# Designing a nanobody against a VapC toxin

A site that mixes acidic, basic and nonpolar side chains poses a chemical problem: a binder must cover the greasy patches while compensating the charged groups it takes out of water. The target here, a VapC family toxin from a type II toxin-antitoxin system of Nocardioides sp., presents such a site to a nanobody. All structures and binding outcomes below are computed, and none is measured.

Target sequence: MIHVDTHVLVWLYEGKPERLGDGARDLLDSEQLTASPMAALELTWLKESGRINPEPTEILAWLTRELGLTVDATPFAAVAAEAATETFAFTRDPFDRLIAANARAAGVRLLTKDRRLRNQLDFAIWPD

Starting nanobody: EVQLVESGGGLVQAGGSLRLSCVASGISLAGAKMAWYRQPPGNERDWVATIGIGDTEYADSVKGRFTVSRDNAKNTLYLQMNSLEPEDTATYYCWDDFSEIWGQGTLVTVSS

The two are predicted to dock like this:
Amino acid sequence: MIHVDTHVLVWLYEGKPERLGDGARDLLDSEQLTASPMAALELTWLKESGRINPEPTEILAWLTRELGLTVDATPFAAVAAEAATETFAFTRDPFDRLIAANARAAGVRLLTKDRRLRNQLDFAIWPD
Amino acid sequence: EVQLVESGGGLVQAGGSLRLSCVASGISLAGAKMAWYRQPPGNERDWVATIGIGDTEYADSVKGRFTVSRDNAKNTLYLQMNSLEPEDTATYYCWDDFSEIWGQGTLVTVSS
Repeated sequence: MIHVDTHVLVWLYEGKPERLGDGARDLLDSEQLTASPMAALELTWLKESGRINPEPTEILAWLTRELGLTVDATPFAAVAAEAATETFAFTRDPFDRLIAANARAAGVRLLTKDRRLRNQLDFAIWPD
Repeated sequence: EVQLVESGGGLVQAGGSLRLSCVASGISLAGAKMAWYRQPPGNERDWVATIGIGDTEYADSVKGRFTVSRDNAKNTLYLQMNSLEPEDTATYYCWDDFSEIWGQGTLVTVSS
């Protein structure tokens, strides 16, 4: 099981395999894909700010059907408590913080290209 | 169609200040993860600053001298540059993190 961030969700939906590199594609082929509810909320933000055209519900439905994506069910109180620890003090961005904390609370790795997350968190990866 | 247009560059003496602007169209900058990069003559683009929701981050070389901000009503990102040094000479670019779109750049020249 691996969590994917919002960029990865959109890249998978748009069929942009060139963004994923060989290592990331290997992980996506071998692992159960899961996203934080906060990444689902960020899709709505991206729609509202003009950065994506498809409806977030369409994106998630397609990823569920075609790629077996699940939305993580870790209780939000546990995710928020994890996000409040010193582990995540390097960022005040609520999407980044809660998405990363959700993966940590679920005990899984996070697939992300974000360099700050990867530099600060050993479970945030982008394999090449 | 999404566009980012930088302005406010120019020639300034060392120790001086400039404010760069980046006007966005086709997207909202409110709460967006945006960045400034710069490309010194003959060099690669270097990260300068990032602004997101409730969060700002600066390269060590500019920390304390540069401030990133935004005006949601004008859909404009700013870079306030103080205590400029000749090493700050570069073309400065605005960047939208999610769409991965660059502006055209604005040239800043800092003379000694």

Numbering runs sequentially along each chain, without an antibody scheme. Target residues are identified as such, and all others belong to the binder. Each variant is built on the baseline, the best design so far.

## 1. A30->D

Carrying A30->D, the modelled complex appears about as stable as the baseline, which stays. Either side chain at this CDR1 position only grazes target W45, so the added charge seems to have little to act on.

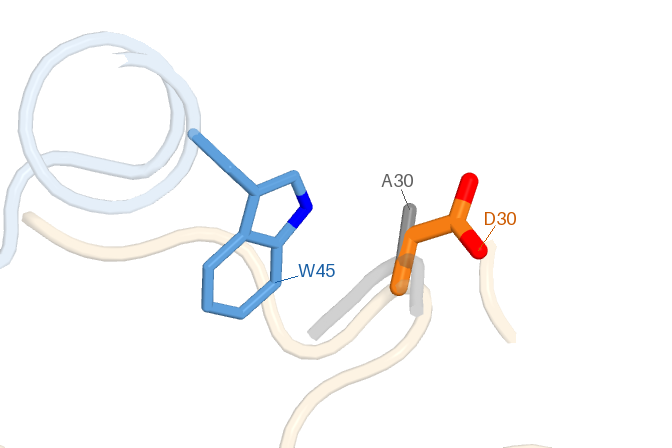
A30->D beside target W45, with the old side chain gray, the new one orange and the target blue. The close-ups each come from a single predicted structure, whose polar contacts are dashed; the text follows the consensus of the predictions, so the two can differ.

## 2. I27->Q + A30->V + M34->Q + E100->Y

For these swaps, predicted binding is sharply down. In the baseline, I27 in CDR1 rests against target R51, E100 in CDR3 pairs with target R19, and A30 and M34 are marginal. The variant cannot be placed reliably, so lost packing and charge pairing are only possible causes.

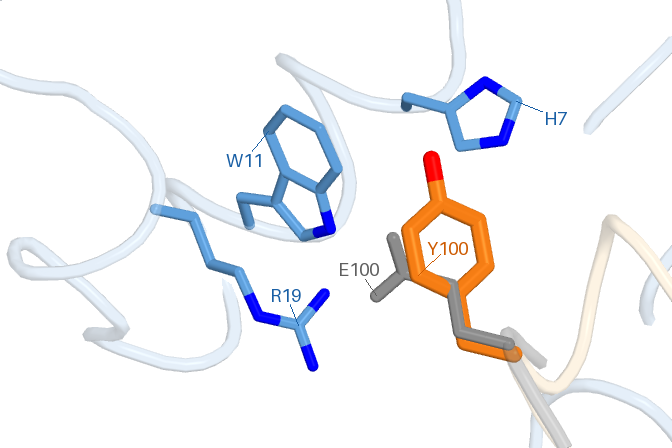
E100->Y, overlaid on the earlier pose, near target H7, W11 and R19.

## 3. G26->S + L29->N + G54->W + D96->Q

Following these swaps, the binder is predicted to bind more weakly. W54 in CDR2 covers target residues R92 through F95, but Q96 in CDR3 reduces a salt bridge with target R51 to simple packing. S26 and N29 make no lasting contact, and S28 loses its backbone hydrogen bond to target S49. The added surface apparently fails to repay the polar losses.

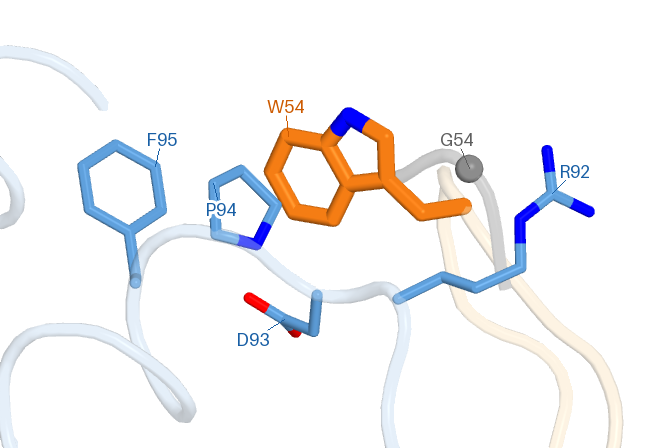
G54->W beside target R92, D93, P94 and F95.

## 4. F98->L

As a variant of the baseline, F98->L is a stronger predicted binder and is carried forward. In CDR3, phenylalanine lies against target H7, V10, L46, R51 and I52. Leucine keeps target H7, V10 and R51, while its backbone gains hydrogen bonds to target W11 and R19. A smaller nonpolar side chain may let the loop settle closer.

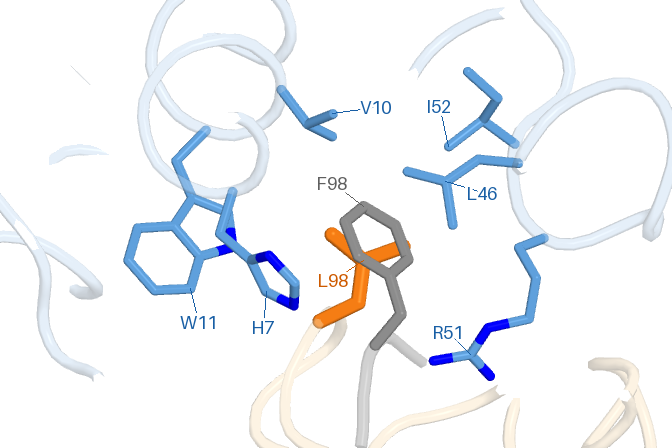
F98->L among target H7, V10, W11, L46, R51 and I52.

## 5. L98->Y

Carrying L98->Y, the modelled complex appears far less stable than the baseline. Tyrosine touches target H7, E42 and L46 but gives up the backbone bonds to target W11 and R19. Phenylalanine also trails leucine, suggesting that a ring fits poorly here, and the hydroxyl may be costly to bury.

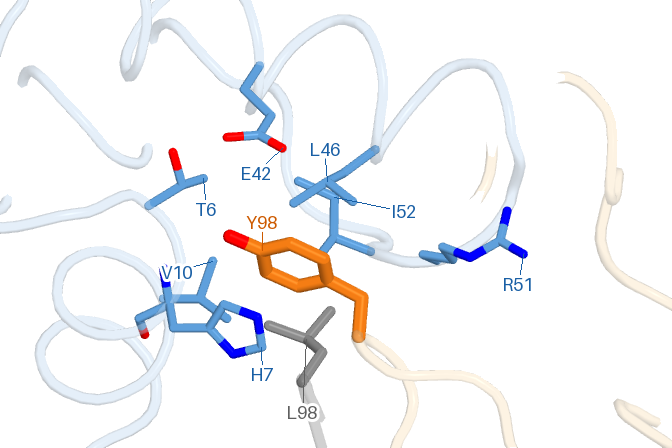
L98->Y among target H7, V10, E42 and L46.

## 6. S28->N + D55->Q + D96->Y + L98->Y

The call for this combination is a large drop in predicted binding, with no dependable bound structure. It removes the acids that pair with target R116 and R51 and alters the serine bonded to target S49. L98->Y is damaging alone and could account for much of the drop.

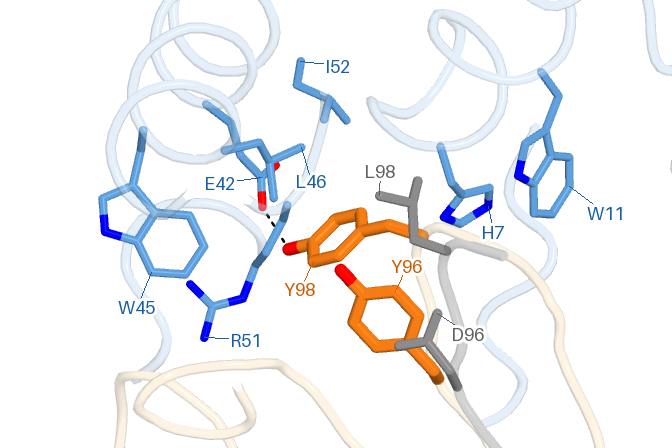
L98->Y + D96->Y near target H7, E42, W45 and R51.

## 7. E57->D

Following E57->D, the binder is expected to bind about as strongly as before, and the baseline stays. In CDR2, glutamate bridges target R115 and R116, whereas the shorter aspartate reaches only the latter. The link to target R115 seems dispensable.

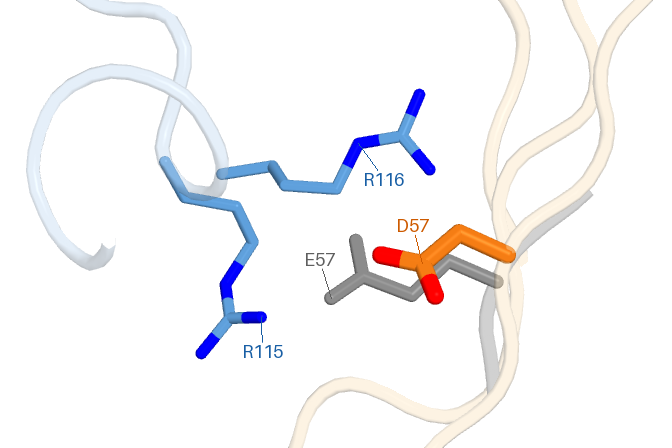
E57->D beside target R115 and R116.

## 8. I53->H

As a variant of the baseline, I53->H is a weaker predicted binder. In CDR2, isoleucine covers target W45, P94 and F95. Histidine leaves the proline and hydrogen-bonds to target E42 and D93. In this setting, those bonds may not repay the lost packing and the cost of stripping water from polar groups.

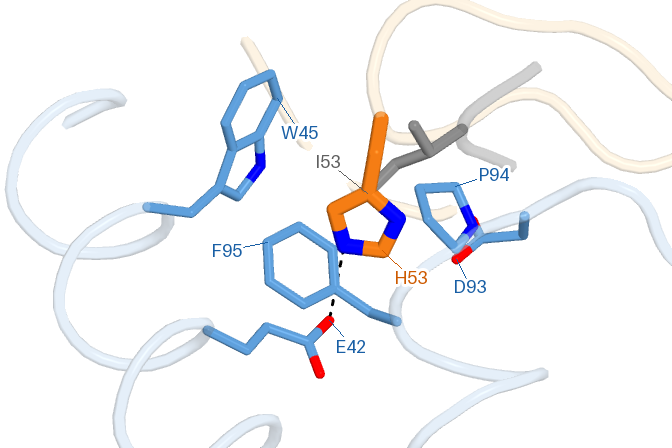
I53->H among target E42, W45, D93, P94 and F95.

## 9. L29->I + I53->H + D55->S + E57->D

Carrying these swaps, the modelled complex appears more stable, and all four enter the baseline. H53 again bonds to target E42 and D93, now adding a backbone bond to the latter. S55 also bonds to target D93, while D57 takes over the former bonds of D55 to target T91 and the R92 backbone and still pairs with target R116. Position 29 remains out of contact.

Alone, I53->H is unfavorable and E57->D neutral, so context matters. Removing the acid at 55 may let CDR2 approach target D93, although no variant isolates that swap.

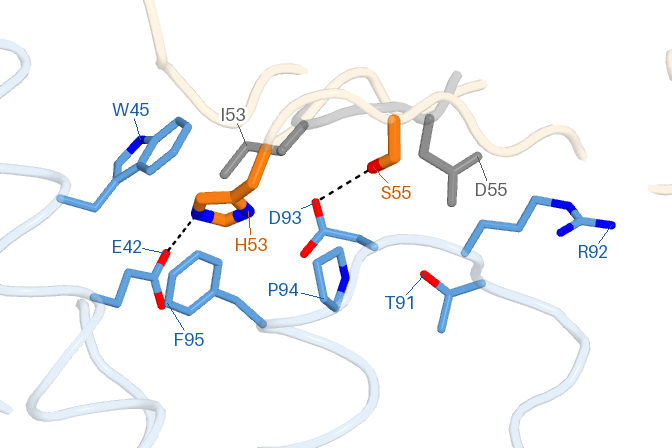
I53->H + D55->S near target E42, W45, T91, R92 and D93.

## 10. A30->D

The call for A30->D on the new baseline is that predicted binding is flat, and the swap is left out. Both alanine and aspartate merely brush target S49, as befits a position on the rim.

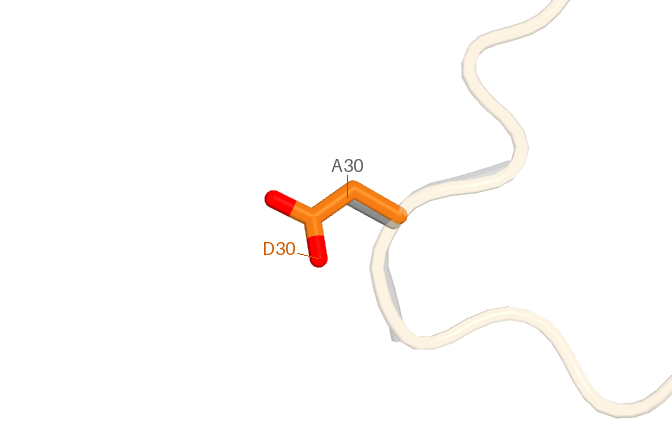
A30->D, with no target residue near enough to draw.

## 11. S55->H + W95->H

Following these swaps, the binder is predicted to bind much more weakly. H55 lies against target R92, D93 and P94, but both it and H53 lack the baseline's hydrogen bonds to target D93. In CDR3, H95 loses tryptophan's contact with target D114. Either swap could be responsible.

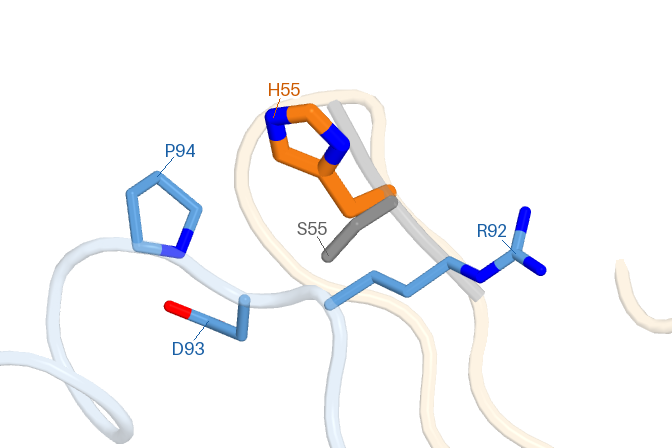
S55->H beside target R92, D93 and P94.

## 12. S55->N + L98->H

This variant is a far weaker predicted binder, and its placement is too uncertain to read contacts from. It replaces the serine bonded to target D93 and the leucine seated against target V10 and L46. A polar ring plausibly suits that nonpolar patch poorly.

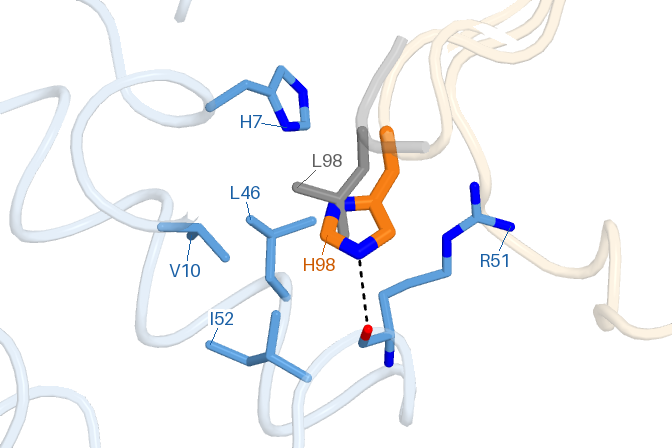
L98->H with target H7, V10, L46, R51 and I52.

## 13. G31->D + K33->T + S55->E + D97->G

Carrying these swaps, the modelled complex appears far less stable. T33 in CDR1 forfeits lysine's salt bridges to target D96 and D114, and G97 in CDR3 loses a hydrogen bond to target H7. D31 bonds to target W45 and E55 pairs with target R116, but apparently they cannot compensate.

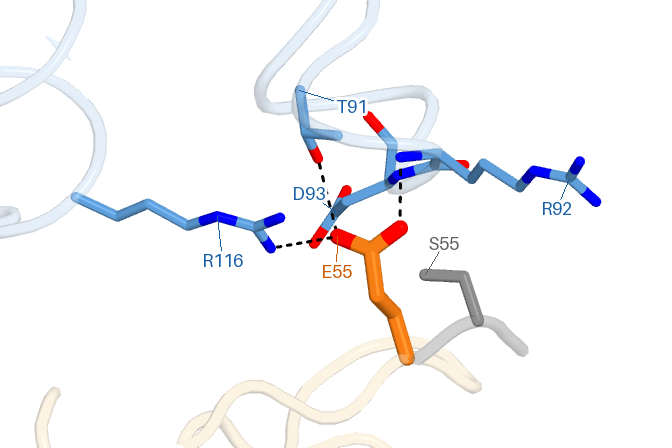
S55->E beside target T91, R92, D93 and R116.

## 14. S99->E + E100->D

For this CDR3 pair, predicted binding is up, and both swaps join the baseline. Serine hardly reaches target R19, whereas E99 forms a salt bridge with it. D100 preserves what E100 does in the preceding baseline, touching target W11 and pairing with target K113. The new bridge is the likelier cause, though neither swap is tested alone.

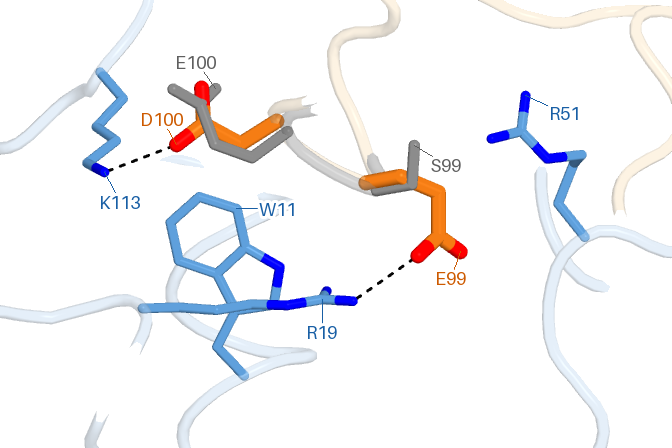
S99->E + E100->D near target W11, R19, R51 and K113.

## 15. I27->F + A30->V + D97->K + L98->P

Following these swaps, the binder is expected to bind much more weakly. Positions 27 and 30 stay peripheral. K97 exchanges a hydrogen bond to target H7 for salt bridges to target D96 and D114, while K33 loses target D114. P98 abandons target H7, V10 and L46. Lost packing and competition between the lysines may outweigh the new charge pairs.

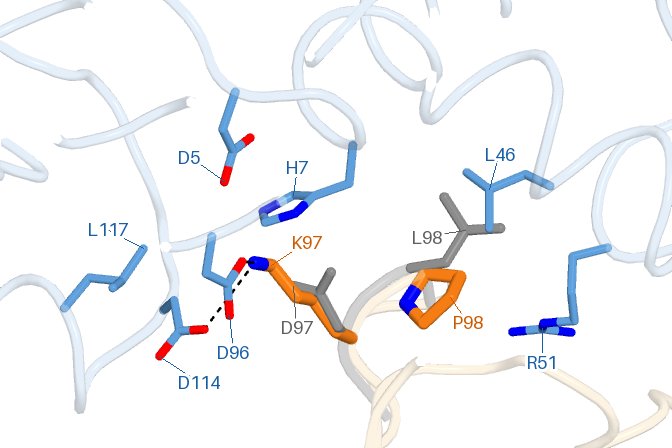
D97->K + L98->P near target H7, L46, R51, D96 and D114.

## 16. D57->S + L98->I

This variant is a far weaker predicted binder. S57 hydrogen-bonds to target R116 but loses the salt bridge and the bonds to target T91 and R92. I98 retains its backbone bonds yet no longer meets target V10 or R51. Both charge at 57 and side-chain shape at 98 may contribute.

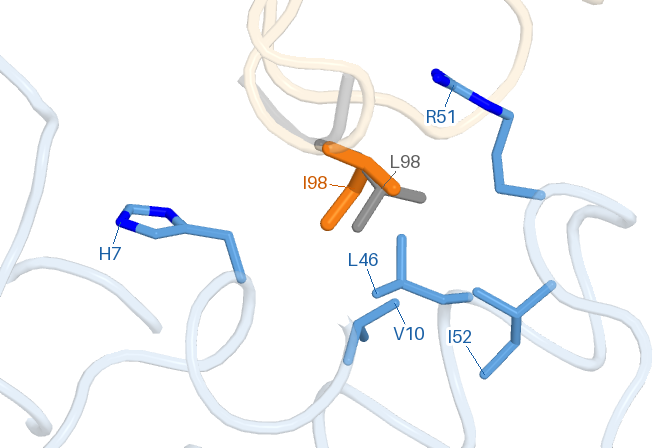
L98->I among target H7, V10, L46, R51 and I52.

## 17. T56->V + D57->Y

Carrying these swaps, the modelled complex appears much less stable. Position 56 has little contact to lose. Y57 leans on target R92 and D93 in place of aspartate's polar links to target T91, R92 and R116, again suggesting that the acid matters.

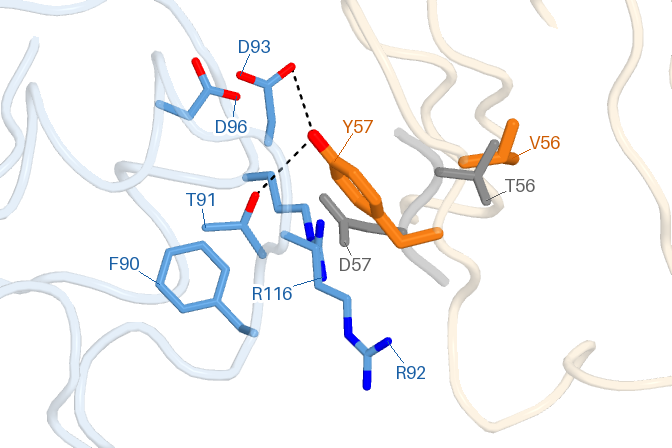
T56->V + D57->Y near target T91, R92, D93 and R116.

## 18. I27->G + S28->D + H53->T + G54->L

Here, predicted binding is steeply down. T53 still touches target W45 and F95 but lacks histidine's bonds to target E42 and D93. In CDR1, G27 drifts out of contact and D28 loses a backbone bond to target R51. New packing between L54 and target P94 seems too little to offset this.

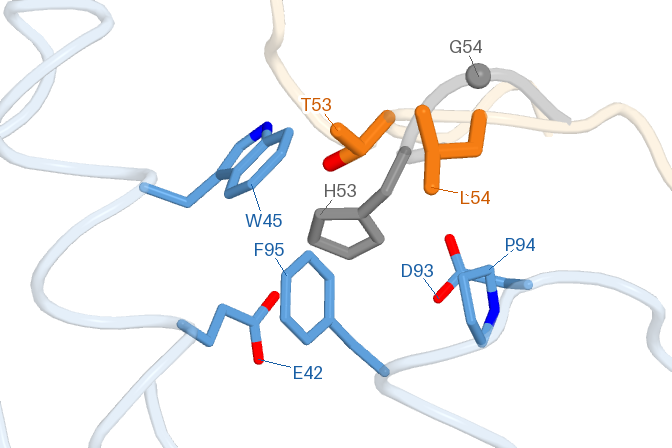
H53->T + G54->L near target E42, W45, D93, P94 and F95.

## 19. S55->R

Following S55->R, the binder is predicted to bind about as strongly as before, so serine stays. Arginine lies along target R92 and D93, close to a like charge, and gives up serine's hydrogen bond to target D93. H53 also loses its backbone bond to that residue. Added packing may balance these costs.

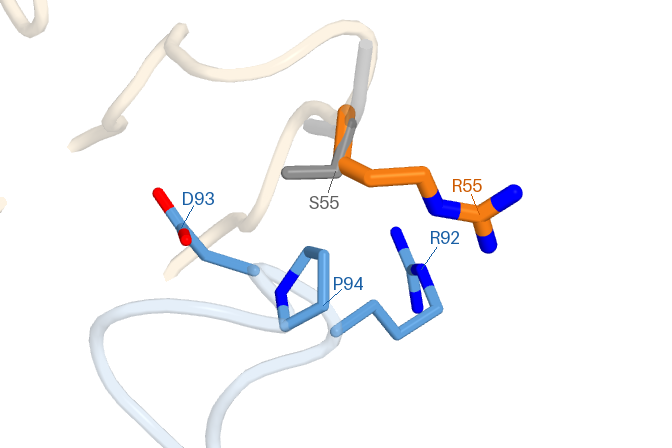
S55->R beside target R92, D93 and P94.

## What this target wants from a binder

The best design carries L29->I + I53->H + D55->S + E57->D + F98->L + S99->E + E100->D. It is predicted to bind far better than the start, with a confidently modelled interface.

Final sequence: EVQLVESGGGLVQAGGSLRLSCVASGISIAGAKMAWYRQPPGNERDWVATIGHGSTDYADSVKGRFTVSRDNAKNTLYLQMNSLEPEDTATYYCWDDLEDIWGQGTLVTVSS

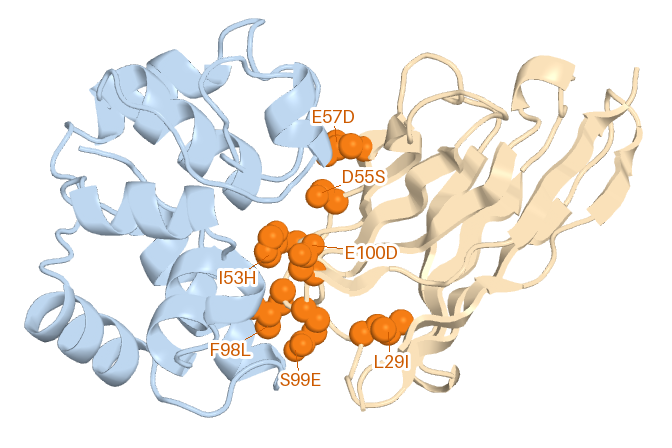
The final complex, with the target pale blue, the binder pale orange and the changed side chains as orange spheres.

In CDR3, the predictions favor leucine at 98, against target H7, V10, L46 and R51, with its backbone bonded to target W11 and R19. Single swaps support this preference directly. Around it, combined swaps suggest acids at 96, 99 and 100, facing target R51, R19 and K113 respectively, and retention of W95 and D97.

In CDR2, they favor an acid at 57 for target R116. Histidine at 53 is favored only alongside its companion swaps, while 55 accepts serine or arginine. In CDR1, K33 complements target D96 and D114, and the peripheral position 30 takes alanine or aspartate.

The predictions disfavor aromatic rings at 98, especially tyrosine. With less certainty, because the swaps come in groups, they also disfavor proline or isoleucine there and loss of charge at 33, 57 or 96. Added contacts are no guarantee of better predicted binding when they displace existing packing or charge pairs.